The starting design was a nanobody set against a carrier domain-containing protein from Eubacteriales, with all three of its CDR loops touching a largely helical, acidic surface.

Target sequence: MEKEQIVTKLTEVIHDVLPELDEVDMHANMVNEYGVNSVSLIRLLVAAESKFDISFTDYELALSDYDSFSDIAAVIAEKLA

Starting nanobody: QVQLVESGGGLVQAGGSLRLSCGASGTDERIDYMGWYRQASGKQRELVASIVGDRNIKYADSVKGRFTISRDNAKNTVYLQMNSLKPEDTAVYYCKALRVTSTGIDEYWGQGTQVTVSS

A model of the two together, with the target as the first chain:
Amino acid sequence: MEKEQIVTKLTEVIHDVLPELDEVDMHANMVNEYGVNSVSLIRLLVAAESKFDISFTDYELALSDYDSFSDIAAVIAEKLA
Amino acid sequence: QVQLVESGGGLVQAGGSLRLSCGASGTDERIDYMGWYRQASGKQRELVASIVGDRNIKYADSVKGRFTISRDNAKNTVYLQMNSLKPEDTAVYYCKALRVTSTGIDEYWGQGTQVTVSS
Repeated sequence: MEKEQIVTKLTEVIHDVLPELDEVDMHANMVNEYGVNSVSLIRLLVAAESKFDISFTDYELALSDYDSFSDIAAVIAEKLA
Repeated sequence: QVQLVESGGGLVQAGGSLRLSCGASGTDERIDYMGWYRQASGKQRELVASIVGDRNIKYADSVKGRFTISRDNAKNTVYLQMNSLKPEDTAVYYCKALRVTSTGIDEYWGQGTQVTVSS
């Protein structure tokens, strides 16, 4: 999967898991701007596993490891490398 | 254009320490991922350590407990503190960066810096 598609596909996943969000700033703080919590994050990451055919480790499922959706995009890009 | 410049490589005796630095220039924008890879002669390039954001850190099993990655986001600089070095750590070390944009992900590599650990 080309890196250009990662941001587009992740945005689709975000809207699937968090349909109440309209426009998403990929660099905004997820907790402060969008109210993402541990449950929402896990749902998002599980959906991303299916969308990208990847697996997250237990350490990668922690909310404290991510500030923004762009951090998640960077992790996905590394896993697909 | 973003450019990555590594420094801090050299020759060191086994058990010694080195600190690698990689500075990103050509942008004031946030770099989402920074990491270190290494390639020993005749081997494939492998991940050594990476950091996403401030706290999402990953290490290769072979370096856990000996190497520490950190970053200074104000300077777009990543560091690799290498302690208890072994001859097996001898390689060219490359810095990698990813910048996430609204339309995609830009990938950058440094030129590499040689680390040689003698017994």

Residues are numbered sequentially along each chain, not by an antibody scheme. All structures were predicted, and each effect was derived by comparing computed interfaces, with nothing measured.

In CDR1, Arg30 paired with target Asp71, while Asp32 hydrogen-bonded to target Ser70. Tyr33 and, in CDR2, Ser50 bonded to target Glu78, and Arg55 paired with target Asp67. In CDR3, Val100 and Ile105 rested on target Ala73, and Glu107 paired with target Lys3. Each mutant was compared with the parent sequence, meaning the best design up to that point.

The first mutant changed aspartate 54 to arginine, and predicted affinity was neither gained nor lost. This CDR2 swap replaced a like-charge encounter with target Asp67 by a salt bridge. The contacts did not explain why that brought no benefit, and the parent was kept.

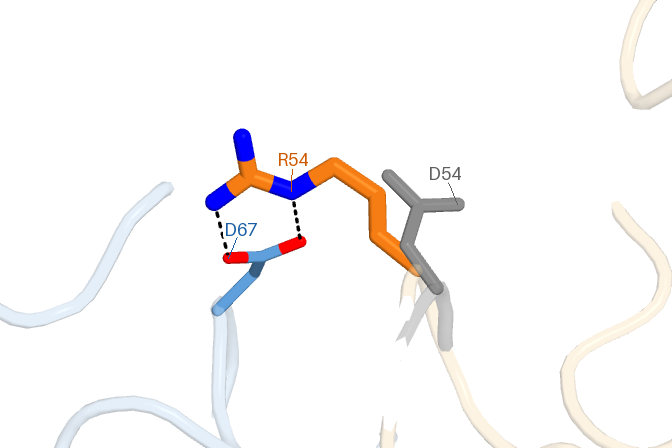
Aspartate 54 to arginine beside target Asp67, with the old side chain gray, the new one orange and target residues blue. Throughout, dashed lines are the polar contacts of just the one model drawn; the text counts only contacts that most of the models share.

Changing serine 50 to histidine, aspartate 54 to tyrosine and lysine 96 to leucine was a predicted downgrade. Ser50 had bonded to target Glu78, whereas Lys96 in CDR3 had no steady partner. The mutant could not be placed reliably, and no single swap could be blamed.

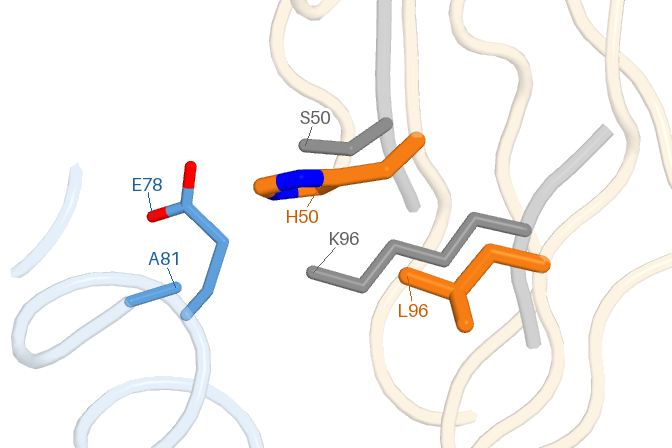
Serine 50 to histidine and lysine 96 to leucine, with target Glu78 and Ala81.

With glycine 53 to phenylalanine, asparagine 56 to aspartate and leucine 98 to aspartate, binding was likely worse in the model. All three original residues had only grazed the target. The new pose was uncertain, though adding two carboxylates against an acidic surface may have hurt.

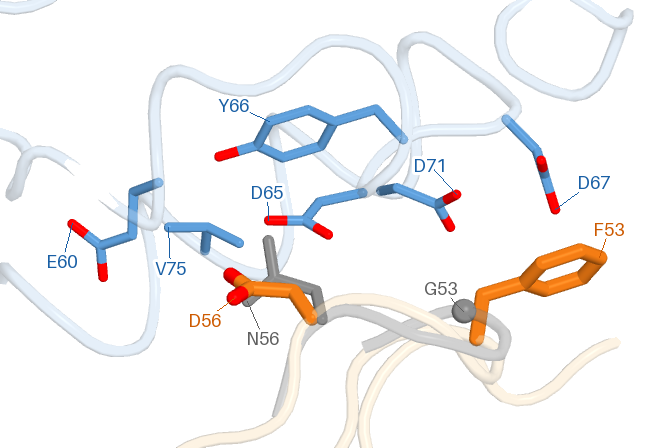
Asparagine 56 to aspartate and glycine 53 to phenylalanine, overlaid on the parent's pose near target Asp65, Tyr66 and Asp71.

The mutant carrying tyrosine 33 to serine, asparagine 56 to alanine and glutamate 107 to glutamine was expected to associate less readily. It gave up both the ring that lay on target Glu78 and the charge that paired with target Lys3. Either loss could have mattered, but no dependable pose emerged.

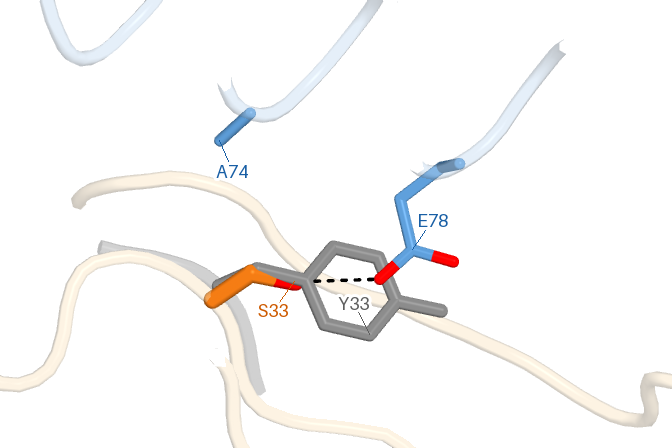
Tyrosine 33 to serine, with target Ala74 and Glu78.

As a result of changing arginine 55 to tyrosine, predicted affinity was lost. The arginine had formed a salt bridge with target Asp67 and a hydrogen bond to the backbone of target Ser64. This lone swap left the pose uncertain, suggesting that a long, positive side chain helped anchor CDR2.

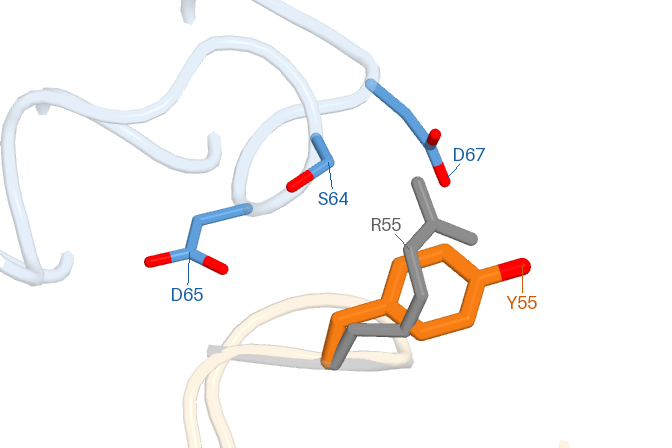
Arginine 55 to tyrosine, with target Ser64, Asp65 and Asp67.

Aspartate 32 to threonine, tyrosine 33 to histidine and threonine 103 to tyrosine together amounted to a downgrade in modelled binding. The first two replaced the partners of target Ser70 and Glu78, while Thr103 had merely brushed target Glu4. Without a trustworthy pose, their effects could not be separated.

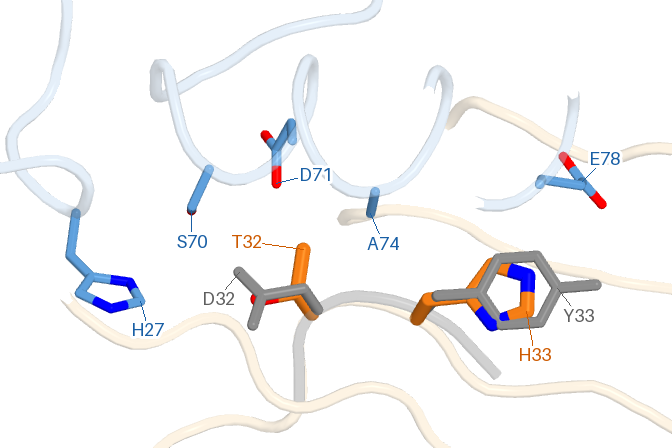
Aspartate 32 to threonine and tyrosine 33 to histidine, with target Ser70, Asp71 and Glu78.

For glycine 53 to asparagine, the computed interface was better than the parent's. Glycine had scarcely reached target Asp71, but the amide hydrogen-bonded to it and to the backbone of target Asp65, plausibly suiting this acidic patch by donating bonds without adding negative charge. Binder Asp32 also gained a bond to target His27, while Val52 lost its packing on target Val75. This mutant became the parent sequence.

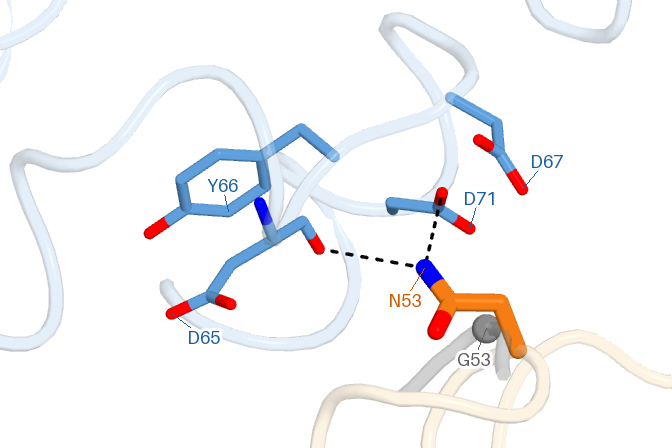
Glycine 53 to asparagine, with target Asp65, Asp67 and Asp71.

The mutant combining serine 50 to tyrosine, asparagine 53 to tyrosine and valine 100 to glutamine was predicted to associate far less readily. It removed the newly bonded amide and made polar a side chain that had packed on target Ser70 and Ala73. All three replacements were bulkier, so crowding was possible, but the placement was too doubtful to tell.

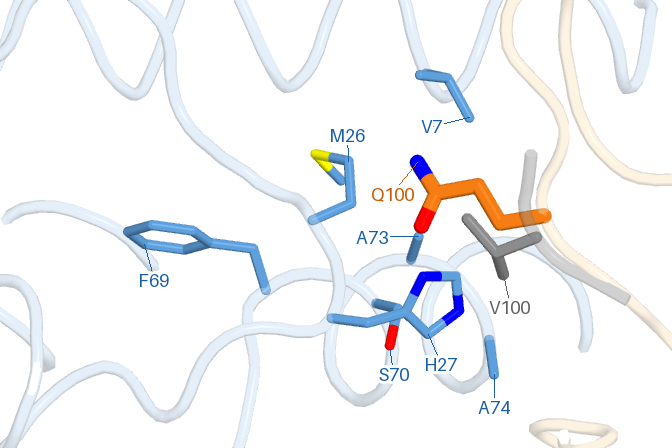
Valine 100 to glutamine, overlaid on the parent's pose near target Met26, His27, Ser70 and Ala73.

Changing serine 102 to asparagine brought a gain in predicted affinity. At the tip of CDR3, serine had only skimmed target Val7. The longer asparagine lay against target Met26 and hydrogen-bonded to its backbone, apparently fastening the tip to a target loop. The swap was carried forward.

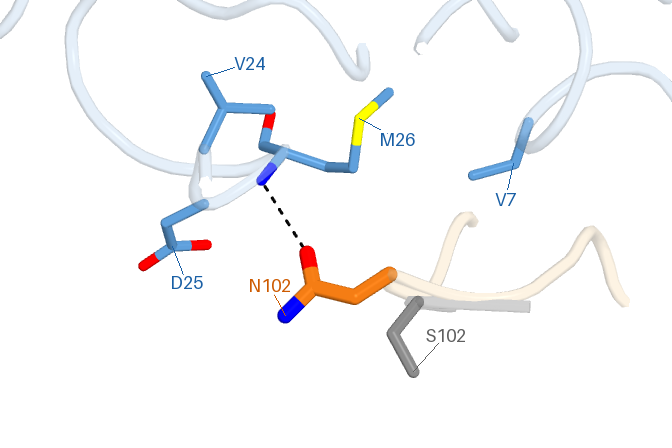
Serine 102 to asparagine, with target Val7, Val24, Asp25 and Met26.

Valine 100 to threonine was a large predicted downgrade. Threonine kept the backbone bond to target His27 and the contact with Ser70, but lost the packing on Met26 and Ala73. In the binder, Asp32 also lost its bond to His27, while Asn53 gained one to target Asp67. Since the swap essentially traded a methyl for a hydroxyl, this site seemed to require nonpolar character as well as shape.

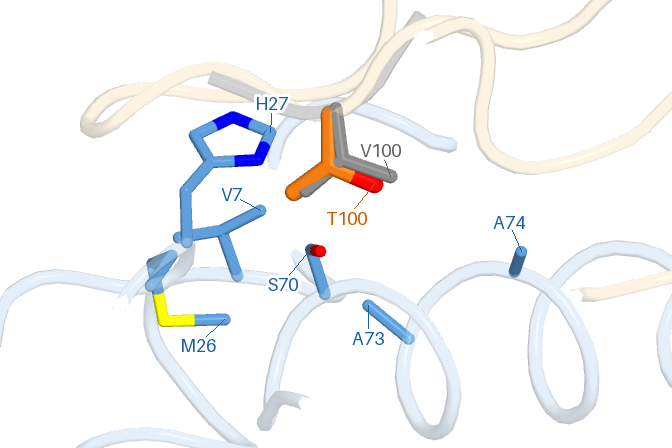
Valine 100 to threonine, with target Met26, His27, Ser70 and Ala73.

With asparagine 53 to glutamine, modelled binding was likely worse than the parent's. Glutamine bonded to target Asp67 and packed on Asp67 and Asp71, but gave up the hydrogen bonds to Asp71 and the Asp65 backbone. The extra methylene probably carried the amide past those partners, and Asn53 stayed.

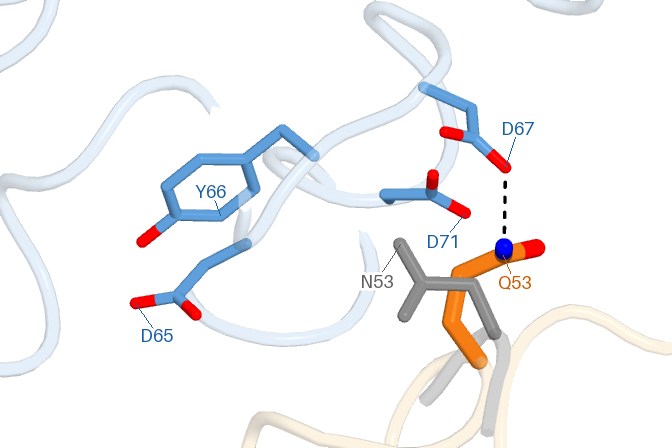
Asparagine 53 to glutamine, with target Asp65, Asp67 and Asp71.

The glycine 104 to threonine mutant was expected to associate about as readily as the parent. Glycine had lain at the fringe of target Val7, and threonine made only glancing contact with Val7 and Glu4. This CDR3 position apparently had room but little to grip, and the swap was not kept.

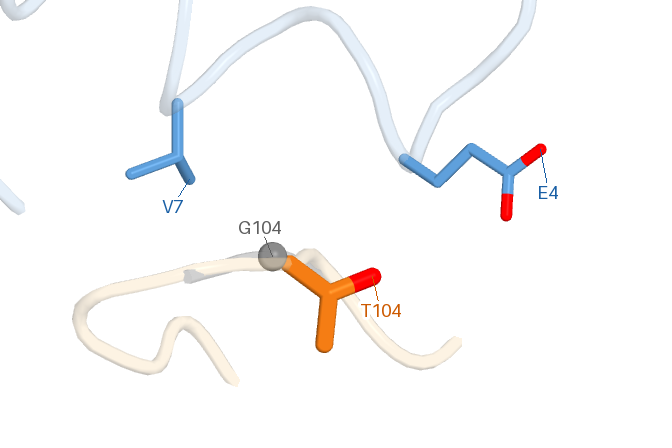
Glycine 104 to threonine, with target Glu4 and Val7.

As a result of glutamate 29 to serine, asparagine 102 to serine and glycine 104 to tyrosine, predicted affinity fell. Position 29 had no steady contact either way, and Tyr104 hardly reached the target. The return to Ser102 erased the contacts with target Met26, the likeliest cause given the earlier single swap there.

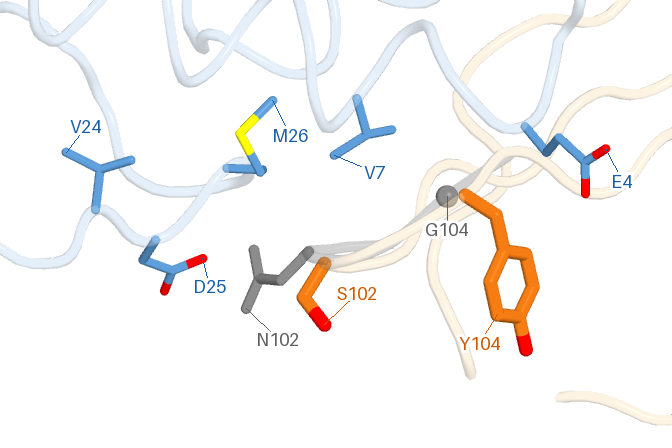
Asparagine 102 to serine and glycine 104 to tyrosine, with target Glu4, Val7 and Met26.

Arginine 30 to threonine, threonine 103 to asparagine and isoleucine 105 to proline made a severe downgrade in computed binding. Arg30 had paired with target Asp71 and leaned on His27, and Ile105 had covered target Lys3, Ile6, Val7 and Ala73. Proline might also have bent CDR3, but no convincing pose was available to apportion the loss.

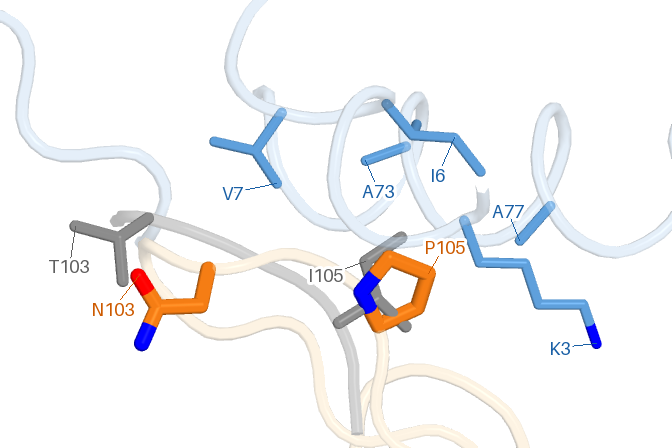
Isoleucine 105 to proline and threonine 103 to asparagine, with target Lys3, Ile6, Val7 and Ala73.

For aspartate 32 to threonine with asparagine 56 to methionine, the predicted interface was better. Position 32 gave up bonds to target His27 and Ser70, but shed its negative charge beside Asp71 and packed on Ala74. Methionine settled on target Asp65, Tyr66 and Val75, which asparagine had only grazed. The backbones of binder Arg55 and Ile57 gained bonds to target Tyr59, although Arg30 lost its salt bridge.

Less repulsion and more nonpolar packing may both have helped, and both swaps entered the parent sequence. Thr32 had earlier appeared in a poorer mutant, a reminder that a group's outcome need not apply to each member.

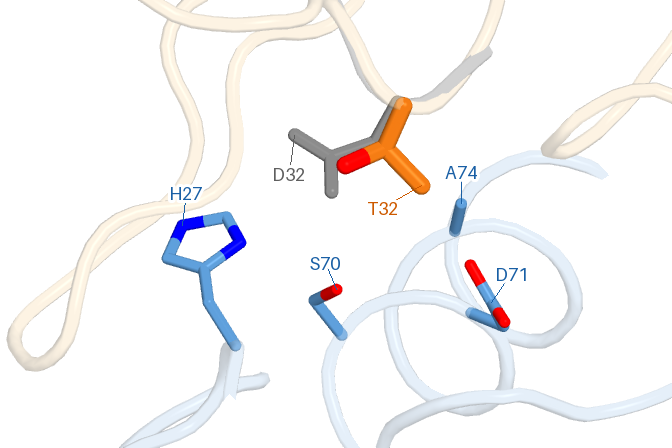
Aspartate 32 to threonine, with target His27, Ser70, Asp71 and Ala74.

The mutant carrying glutamate 29 to aspartate, asparagine 53 to glycine and aspartate 54 to arginine was predicted to associate more readily, and it replaced the parent. Position 29 stayed out of steady contact, and Gly53 surrendered the amide's bonds. Arg54 bonded to the backbone of target Ser64 and took over the Asp67 salt bridge from Arg55. Elsewhere, binder Thr32 bonded to target Ser70, Met56 reached Asp71, and Lys58 paired with Glu60. Arg54 alone had been neutral in the starting design, so any benefit from it probably depended on the surrounding swaps.

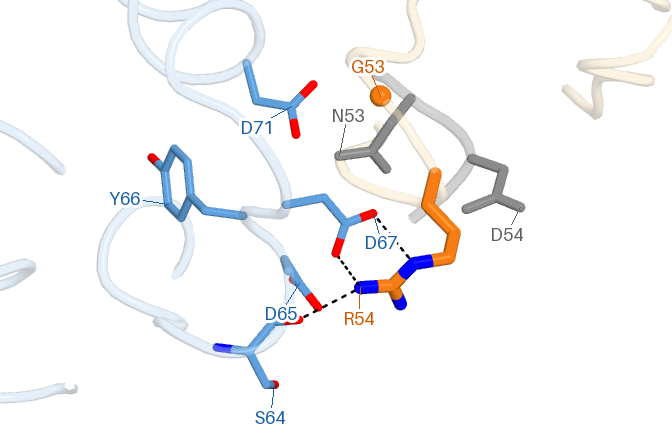
Asparagine 53 to glycine and aspartate 54 to arginine, with target Ser64, Asp65, Asp67 and Asp71.

That mutant was the best overall, with a confidently modelled interface and far better predicted binding than the start. It retained Asp29, Thr32, Arg54, Met56 and Asn102.

Final nanobody: QVQLVESGGGLVQAGGSLRLSCGASGTDDRITYMGWYRQASGKQRELVASIVGRRMIKYADSVKGRFTISRDNAKNTVYLQMNSLKPEDTAVYYCKALRVTNTGIDEYWGQGTQVTVSS

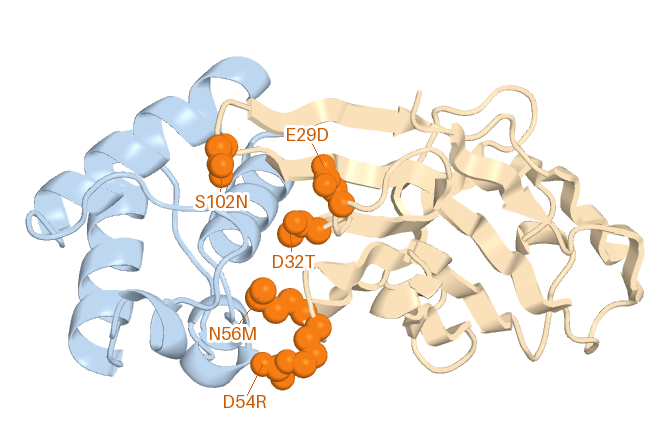
The final complex, with the target pale blue, the binder pale orange and side chains differing from the start as orange spheres.

Overall, the predictions favored nonpolar packing bordered by positive and hydrogen-bonding side chains. In CDR3, that meant valine at 100 against target Met26 and Ala73, isoleucine at 105 over Ile6 and Val7, asparagine at 102 reaching the Met26 backbone, and glutamate at 107 facing Lys3. In CDR2, it meant methionine at 56 on target Tyr66 and Val75, with Arg54, Arg55 and Lys58 meeting the target's carboxylates. Position 53 accepted asparagine or glycine, depending on context. In CDR1, a small neutral residue at 32 and tyrosine at 33 covered target Ala74 and Glu78.

The clearest things to avoid were a polar side chain at 100, glutamine at 53 and tyrosine in place of Arg55. More tentatively, since those swaps came in groups, the predictions disfavored aromatic rings at 50 and 53 and added negative charge facing the acidic patch.